# Redesigning a minibinder for ribosomal protein uL22

The target is large ribosomal subunit protein uL22 from unclassified Candidatus Omnitrophota.

Target sequence: MIAKAKAKYLRISPQKIRLVTVLLKGMSTEKALAVLKSMNKKGAVYLEKVLHSAIANAKNRGFKEDKLFISKVTADPGPVLKRYRAASFGRATTIRKRTSHVLVELDTKEETLSKTNKGR

Starting binder: QIIAVLLGNYVALFFRLKDNTPDVLVAPRKDYDKARELVQLIQRIEEDEDDDDDDDDFFDYDMYRSIFRALEPKDIDEEVRRMIEEMFRRFQQQ

A model of the two together, with the target as the first chain:
């Protein structure tokens, strides 16, 4: 791991955002950004922002952007926010607004080259 | 459940959604673990009736197709594609 970024308290459920995080694992940052942009979904926007932050952190440490890949990406449950809404028949319903904590870790292919350029 | 078939450099995962809709995800063999995990997540998605937030736009049919399209190989051999299609037809009848 050469760089990371976190985002906490994202207003999207962990179940839903994990579909994207599992997909992105192991992808190059270039491919991952393209995939996220093509989705045009709220959860993808959150991940795109976190990924950009992780990339910026790697660049600040002197790593080339075109060699970066996602080594770890996870979504953990955050607190559940509860709100109440008036419902039909004089009833109130509980609205659960789930949150997620997302971690993105990057690594570089520069350090994965060994005795062969194509071995890994 | 999930029925995994290895076809050379590809894997085909046959599965059913909670509403019993049959589907298939084709991935490179090297991505088998990722593909299986994605299918398991899709099968386990639960909608909480008390959860009235705007997440619905995130999880729809186009989202499923985007995830599958991002993982599926673009240039599957025609013979392999026909084999997968035949296997899927037989899977649907179960």
């Amino acid at each position: 791991m050469i760089a990371k970024a976190k985002a906490k308290y994202l207003r999207i459920s962990p179940q839903k955002i994990r579909l994207v995080t599992v997909l992105l694992k192991g992808m190059s940052t270039e491919k991952a950004l393209a995939v996220l942009k093509s989705m045009n979904k709220k959860g993808a926007v959150y991940l795109e922002k976190v990924l950009h932050s992780a990339i910026a952190n790697a660049k600040n440490r002197g790593f080339k952007e075109d060699k970066l890949f996602i080594s770890k990406v996870t979504a953990d449950p955050g607190p559940v926010l509860k709100r109440y809404r008036a419902a039909s028949f004089g009833r109130a319903t509980t609205i659960r607004k789930r949150t997620s904590h997302v971690l993105v870790e990057l690594d570089t292919k520069e350090e994965t080259l060994s005795k062969t350029n194509k071995g890994r | 459940q999930i029925i995994a078939v290895l076809l050379g450099n590809y894997v085909a995962l046959f599965f059913r959604l909670k509403d019993n809709t049959p589907d298939v995800l084709v991935a490179p063999r090297k991505d088998y673990d990722k593909a299986r995990e994605l299918v398991q997540l899709i099968q386990r998605i639960e909608e909480d009736e008390d959860d009235d937030d705007d997440d619905d736009d995130f999880f729809d049919y186009d989202m499923y197709r985007s995830i599958f399209r991002a993982l599926e190989p673009k240039d599957i051999d025609e013979e392999v594609r026909r084999m997968i299609e035949e296997m899927f037809r037989r899977f649907q009848q179960q």

All structures and outcomes here are computed rather than measured, and come from assessing the interfaces of predicted complexes.

## Variant 1: E46T+D52N

Q: Binder E46, in helix 1, makes a backbone hydrogen bond to target Q15. Binder D52, in the acidic loop that follows, forms a salt bridge with target R85 and touches I95. What do threonine and asparagine do here?

A: Computed binding is about the same, so the starting design remains the reference. T46 has no steady contact, N52 only grazes the target, and binder D48 and D50 lose their salt bridges. These loop pairings apparently contribute little.

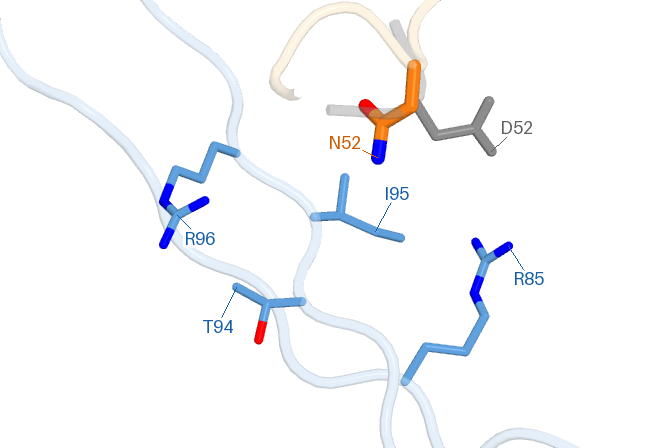
D52N near target R85, T94, I95 and R96, with the old side chain gray, the new one orange and target residues blue. Throughout, dashed lines are the polar contacts of just the one model drawn; the text follows the consensus of the predictions, so the two can differ.

## Variant 2: L38I

Q: Binder L38, in helix 1, rests against target L19 and V22. Does replacing it with its isomer matter?

A: The modelled interaction gets stronger, and this variant becomes the reference. I38 contacts target V22 and L23, while binder R44 and M63 pick up contacts with target Q15 and K41, respectively. Branching closer to the backbone may fit this hydrophobic stretch of target helix better in this design.

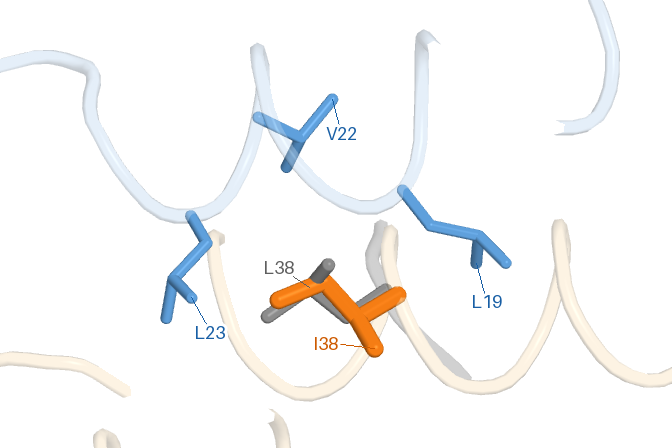
L38I beside target L19, V22 and L23.

## Variant 3: K34E+R44Y

Q: In helix 1, binder K34 lies against target V22 and L23 and hydrogen-bonds to the backbone of L23 and K25. Binder R44 makes a backbone hydrogen bond to target Q15. What follows from glutamate and tyrosine?

A: The variant is far less likely to bind, by the model, and is dropped. It has no reliable placement on the target, so its contacts cannot be read. Losing lysine's hydrogen bonds is a plausible cause, but this pair cannot separate the replacements.

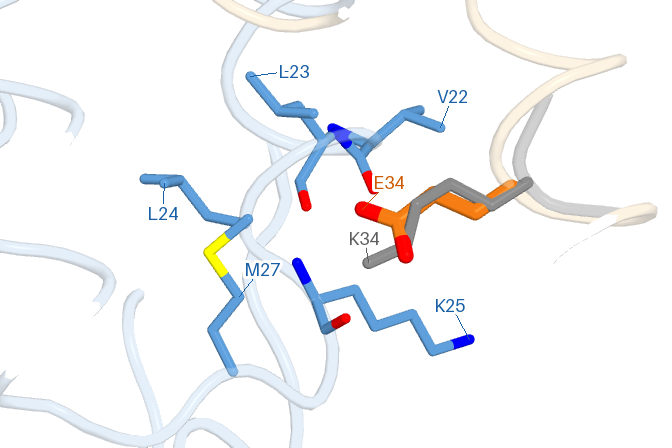
K34E, overlaid on the reference pose, with target V22, L23, L24, K25 and M27.

## Variant 4: D23R+V80T

Q: Neither binder D23, in strand 3, nor V80, in helix 3, touches the target consistently. How does the design respond to arginine and threonine there?

A: It is predicted to bind more tightly, and both replacements join the reference. Neither new residue makes a steady contact. Elsewhere, binder I45, D51 and I67 gain contacts with target K16, R96 and L23, respectively, while binder L41 leaves target V22. The effect looks indirect, and neither replacement can be credited alone.

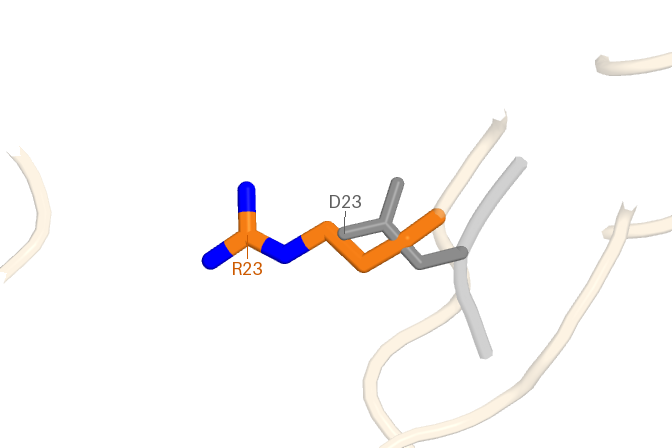
D23R, with no target residue near enough to draw.

## Variant 5: K34E

Q: Binder K34 still lies across target V22 and L23 and bonds to the backbone of L23 and K25. What happens when glutamate is the only replacement?

A: Computed binding goes down sharply, so the reference keeps K34. E34 merely brushes target V22. Lysine can donate hydrogen bonds to backbone carbonyls and glutamate cannot, which probably explains much of the loss. This replacement could also account for the result of variant 3.

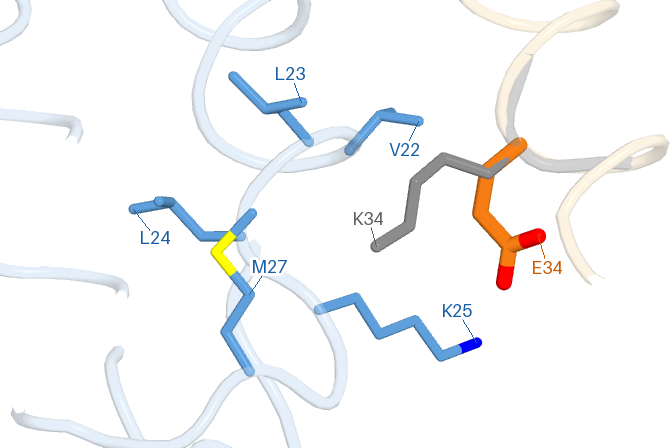
K34E with target V22, L23, L24, K25 and M27.

## Variant 6: D52P

Q: Binder D52 now only skims target S13, K16, R96 and R98. What does proline, which removes the charge and restricts the backbone, do in this loop?

A: The replacement is predicted to be harmless, with no real gain, and the reference stays. P52 grazes target R96. Binder D48 gains a salt bridge to target R98 as binder D51 loses contact with target R96, suggesting a loop that readily trades partners.

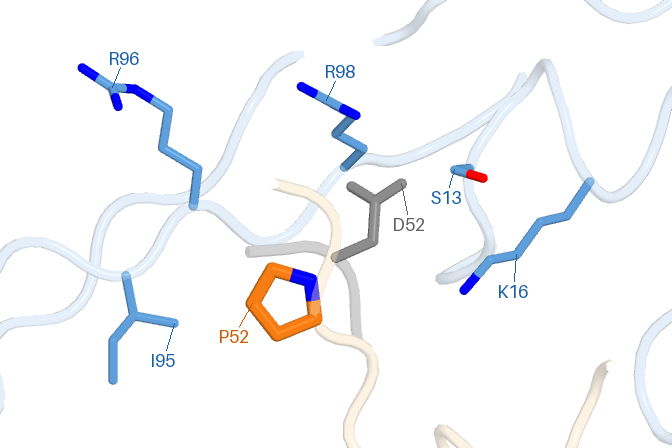
D52P with target S13, K16, I95, R96 and R98.

## Variant 7: D52Y+L71V

Q: Binder D52 has only those glancing contacts, while L71, in helix 2, leans on target L23. What comes of a bulky tyrosine in the loop and a shorter valine in the helix?

A: The modelled interaction gets much weaker, and the pair is discarded. No dependable arrangement of the complex emerges. Since position 52 accepts asparagine and proline, suspicion falls on valine, which has less reach and suits helices less well than leucine. Tyrosine's bulk cannot be ruled out, however.

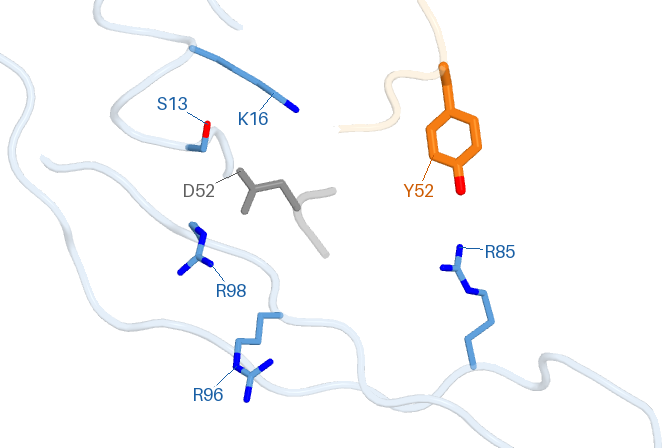
D52Y, overlaid on the reference pose, with target S13, K16, R85, R96 and R98.

## Variant 8: L41A+F58R

Q: Binder L41, in helix 1, contacts target R18 and L19. Binder F58, in the loop, nestles among target I12, K16, K41 and G43. How do alanine and arginine compare?

A: The variant is predicted to bind far more weakly and is not kept. A41 scarcely reaches target L19, and R58 only brushes target K16 and K41. Both replacements remove hydrophobic surface, and arginine brings positive charge toward lysines, so either could be responsible.

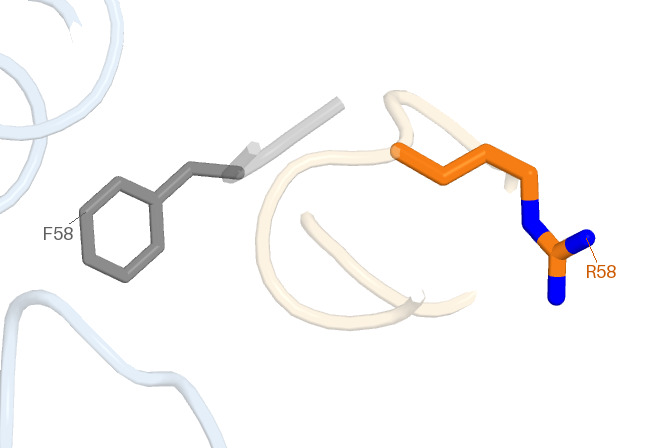
F58R, with the old binder overlaid on the new pose and no target residue near enough to draw.

## Variant 9: F68S+E86R

Q: Binder F68, in helix 2, and E86, in helix 3, have no steady target contacts. What is the effect of a small polar serine and a charge reversal to arginine?

A: Computed binding goes up, making this the new reference. S68 and R86 also lack steady contacts, but binder I38 now reaches target L19, and binder D55 and D57 make backbone hydrogen bonds to target K16 and K41, respectively. Some other loop contacts disappear. The pair may subtly change how the binder sits, though the contacts do not show how.

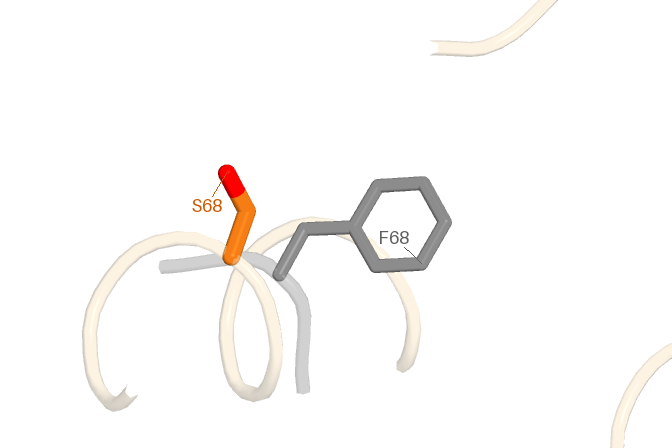
F68S, with no target residue within drawing range.

## Variant 10: R44E+D57N

Q: Binder R44 touches target Q15, and loop residue D57 makes a backbone hydrogen bond to target K41. What if the first charge is reversed and the second removed?

A: The modelled interaction holds about level, and the reference is unchanged. E44 makes a backbone hydrogen bond to target Q15, and N57 keeps the one to K41. Such bonds probably depend little on side-chain charge.

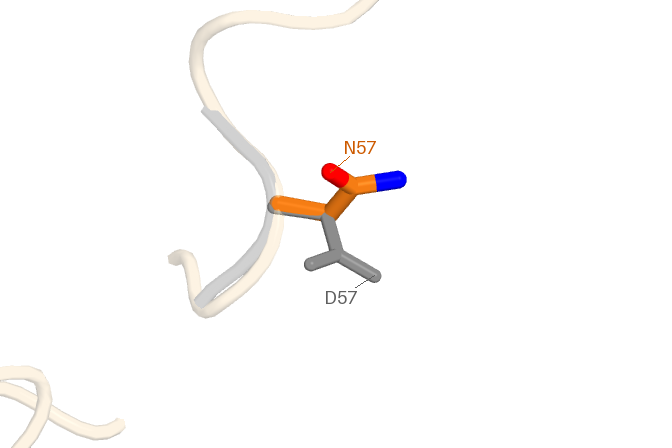
D57N, with no target residue close enough to show.

## Variant 11: D53V+S66T

Q: In the loop, binder D53 hydrogen-bonds to the backbone of target S13 and forms a salt bridge with K16. In helix 2, binder S66 touches target M39. How do valine and threonine fare?

A: Predicted binding hardly moves, and neither is adopted. V53 gives up both polar contacts and only grazes target K97, while T66 stays against target M39. Exposed polar bonds compete with water, which may be why losing them seems to cost so little.

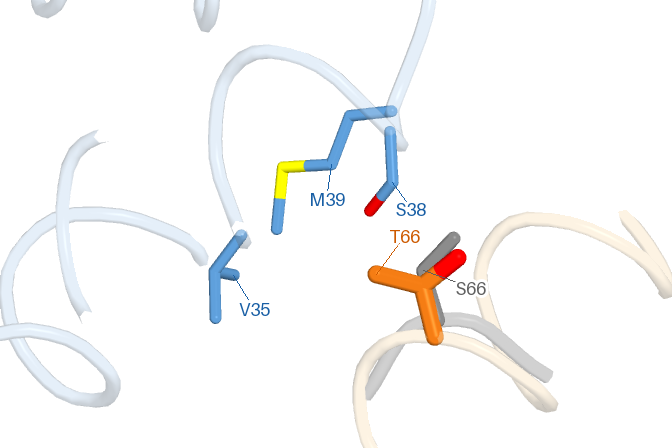
S66T beside target V35, S38 and M39.

## Variant 12: R44K+D54K

Q: Binder R44 rests on target Q15, and binder D54, in the loop, forms salt bridges with target K42 and K97. What does lysine at both positions do?

A: The pair is predicted to be harmless, and the reference stands. K44 still touches target Q15, but K54 has no steady partner. Binder D53 gains a salt bridge to target R11, so neighbouring aspartates may compensate.

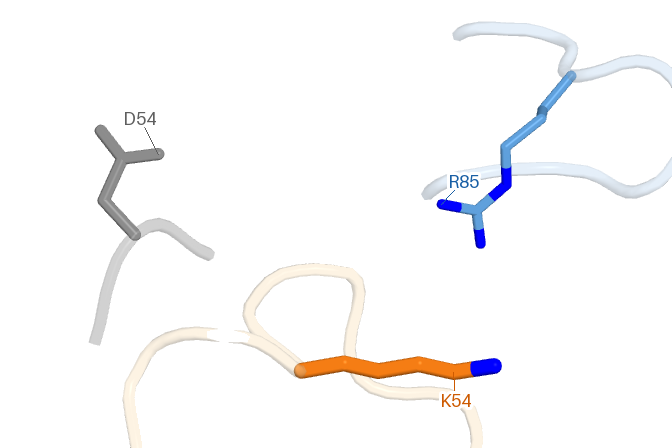
D54K with target R85, the old binder overlaid on the new pose.

## Variant 13: Q40R+S66A

Q: Binder Q40, in helix 1, has no consistent target contact, while binder S66 meets target M39. What changes with arginine and alanine?

A: By the model, the variant is about as likely to bind as the reference, which is retained. R40 finds no steady partner, and A66 lightly touches target S38 and M39. The serine hydroxyl appears dispensable.

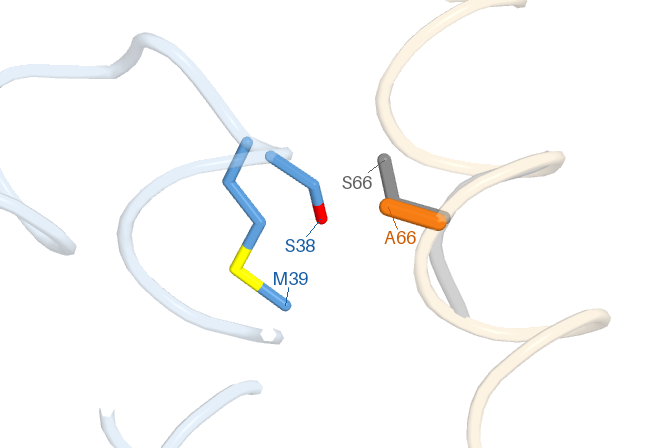
S66A beside target S38 and M39.

## Variant 14: F58V+F59N

Q: In the loop, binder F58 contacts target I12, K16, L19 and K41, and binder F59 also lies on target L19. What happens when valine and asparagine replace the rings?

A: Computed binding falls steeply, and the reference keeps both phenylalanines. V58 just reaches target K16, N59 has no steady contact, and the binder shifts, losing the backbone hydrogen bonds of its D55 and D57. Together with variant 8, this suggests that large hydrophobic side chains anchor the loop, although neither variant isolates F58.

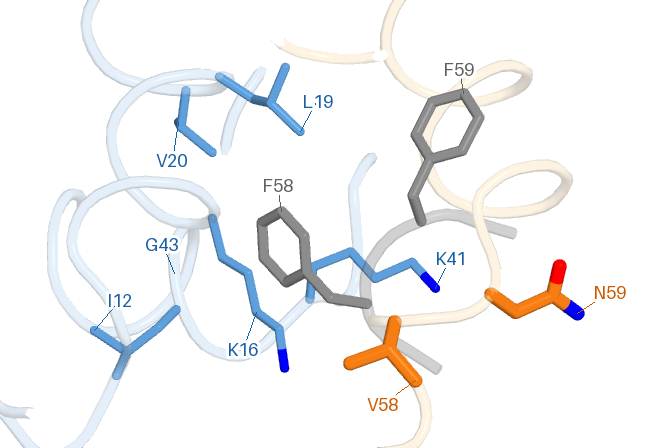
F58V+F59N with target I12, K16, L19, V20, K41 and G43.

## Variant 15: K34F+D54E

Q: Binder K34 combines contact with target V22 and L23 with hydrogen bonds to the target backbone. Binder D54 pairs with target K42 and K97. How do phenylalanine and glutamate perform?

A: The pair is predicted to be very harmful and is set aside. F34 still covers target V22 and L23 but makes no hydrogen bonds, and E54 keeps only the bridge to target K42. Because position 54 tolerates even lysine in variant 12, the likelier cause is the loss of K34's bonds, for which hydrophobic contact seems no substitute.

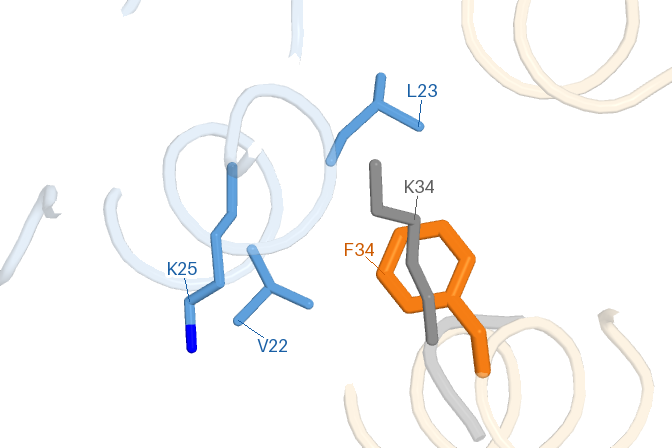
K34F against target V22, L23 and K25.

## Variant 16: I38L+R44F

Q: Binder I38 spans target L19, V22 and L23, and binder R44 touches target Q15. What results from restoring leucine and adding phenylalanine to helix 1?

A: Computed binding is much the same, so I38 and R44 stay. L38 touches the same target residues, and F44 makes a backbone hydrogen bond to target Q15. Isoleucine's earlier advantage may depend on the surrounding design, or F44 may offset its loss.

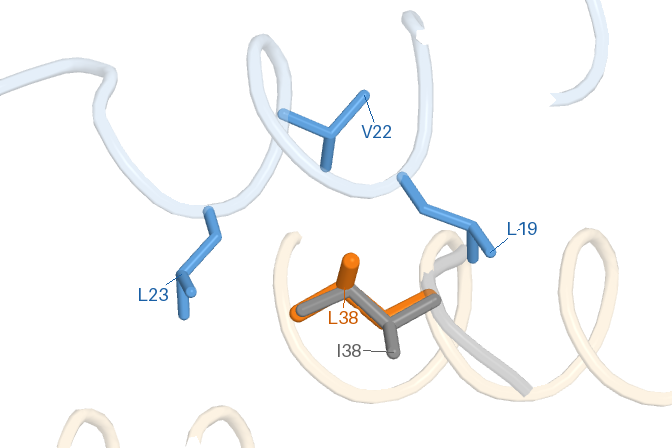
I38L beside target L19, V22 and L23.

## Variant 17: L13F

Q: Binder L13, in strand 2, makes no steady contact with the target. Does a larger, aromatic side chain make a difference?

A: The replacement is predicted to be neutral and is not carried forward. F13 has no steady target contact either, and the fold presumably accommodates the ring without disturbing the interface.

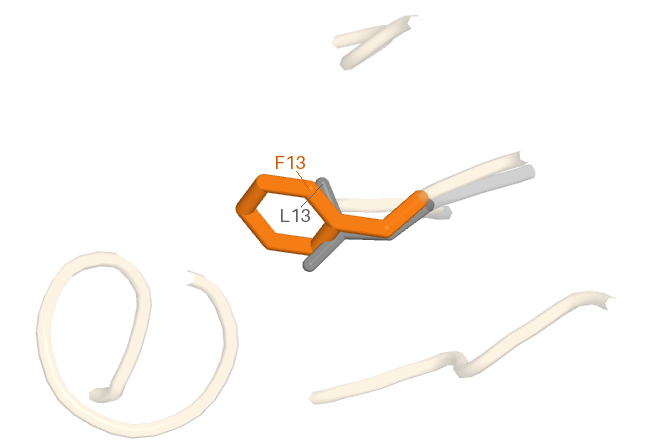
L13F, with no target residue near enough to draw.

## Variant 18: L41D+M63R

Q: Binder L41, in helix 1, covers target R18, L19 and V22. Binder M63, in helix 2, touches target L19, M39 and K41. What do aspartate and arginine do in their place?

A: By the model, binding becomes far less likely, and the reference is kept. The binder's position is too uncertain to assign contacts. Both replacements would put charge beside hydrophobic target L19, where shedding water is probably costly, but their separate effects are unknown.

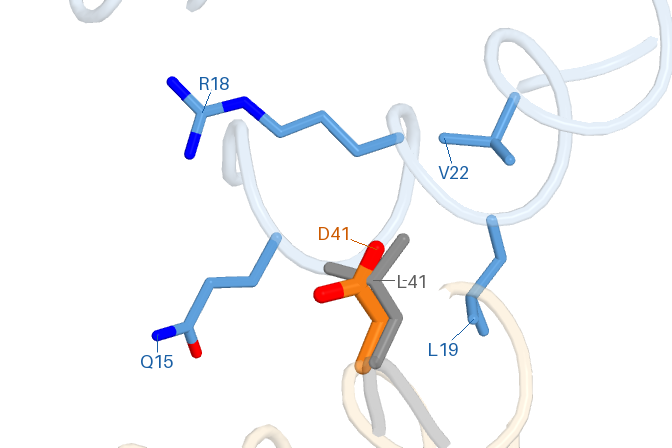
L41D with target Q15, R18, L19 and V22.

## Variant 19: D51E

Q: Binder D51, in the loop, hydrogen-bonds to target S13. What happens with the same charge on a longer side chain?

A: The modelled interaction is essentially unchanged, and D51 stays. E51 only skims target S13 and R98, suggesting that the hydrogen bond adds little.

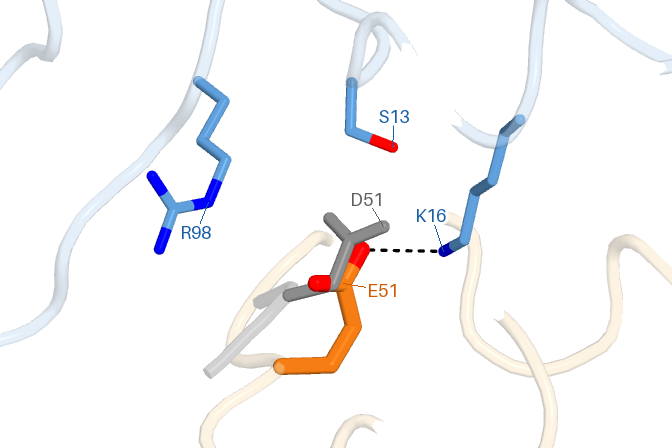
D51E near target S13, K16 and R98.

## The final design and what the target wants

The best design is variant 9, which carries D23R+L38I+F68S+V80T+E86R. It is predicted to bind far more tightly than the start, and its interface is modelled with confidence.

Final binder: QIIAVLLGNYVALFFRLKDNTPRVLVAPRKDYDKAREIVQLIQRIEEDEDDDDDDDDFFDYDMYRSISRALEPKDIDEETRRMIERMFRRFQQQ

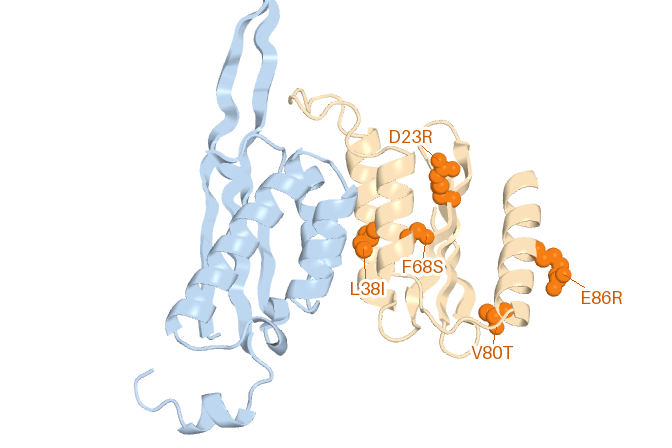
The final complex, with the target pale blue, the binder pale orange and side chains that differ from the start as orange spheres.

The predictions favor hydrophobic cover over the target helix bearing L19, V22 and L23. Binder I38, L41, I42 and I45 supply it from helix 1, and M63, I67, A70 and L71 from helix 2, which also reaches target V35 and M39. Binder F58 and F59 add aromatic rings from the loop. At one edge, the predictions favor lysine at binder position 34, whose chain lies on the hydrophobic patch while its tip can donate hydrogen bonds to the target backbone.

The acidic loop faces target lysines and arginines, yet none of the tested aspartates at binder positions 51, 52, 53, 54 and 57 appears essential. Binder positions 44 and 66 also accept several side chains. Replacements without target contacts can raise computed binding, as D23R+V80T and F68S+E86R do, for reasons that remain unclear.

The clearest thing to avoid is glutamate at binder position 34, and phenylalanine there is also suspect. On the evidence of paired replacements, the predictions also disfavor shrinking the hydrophobic side chains at binder positions 41, 58, 59 and 71, or placing charge at 41, 58 and 63.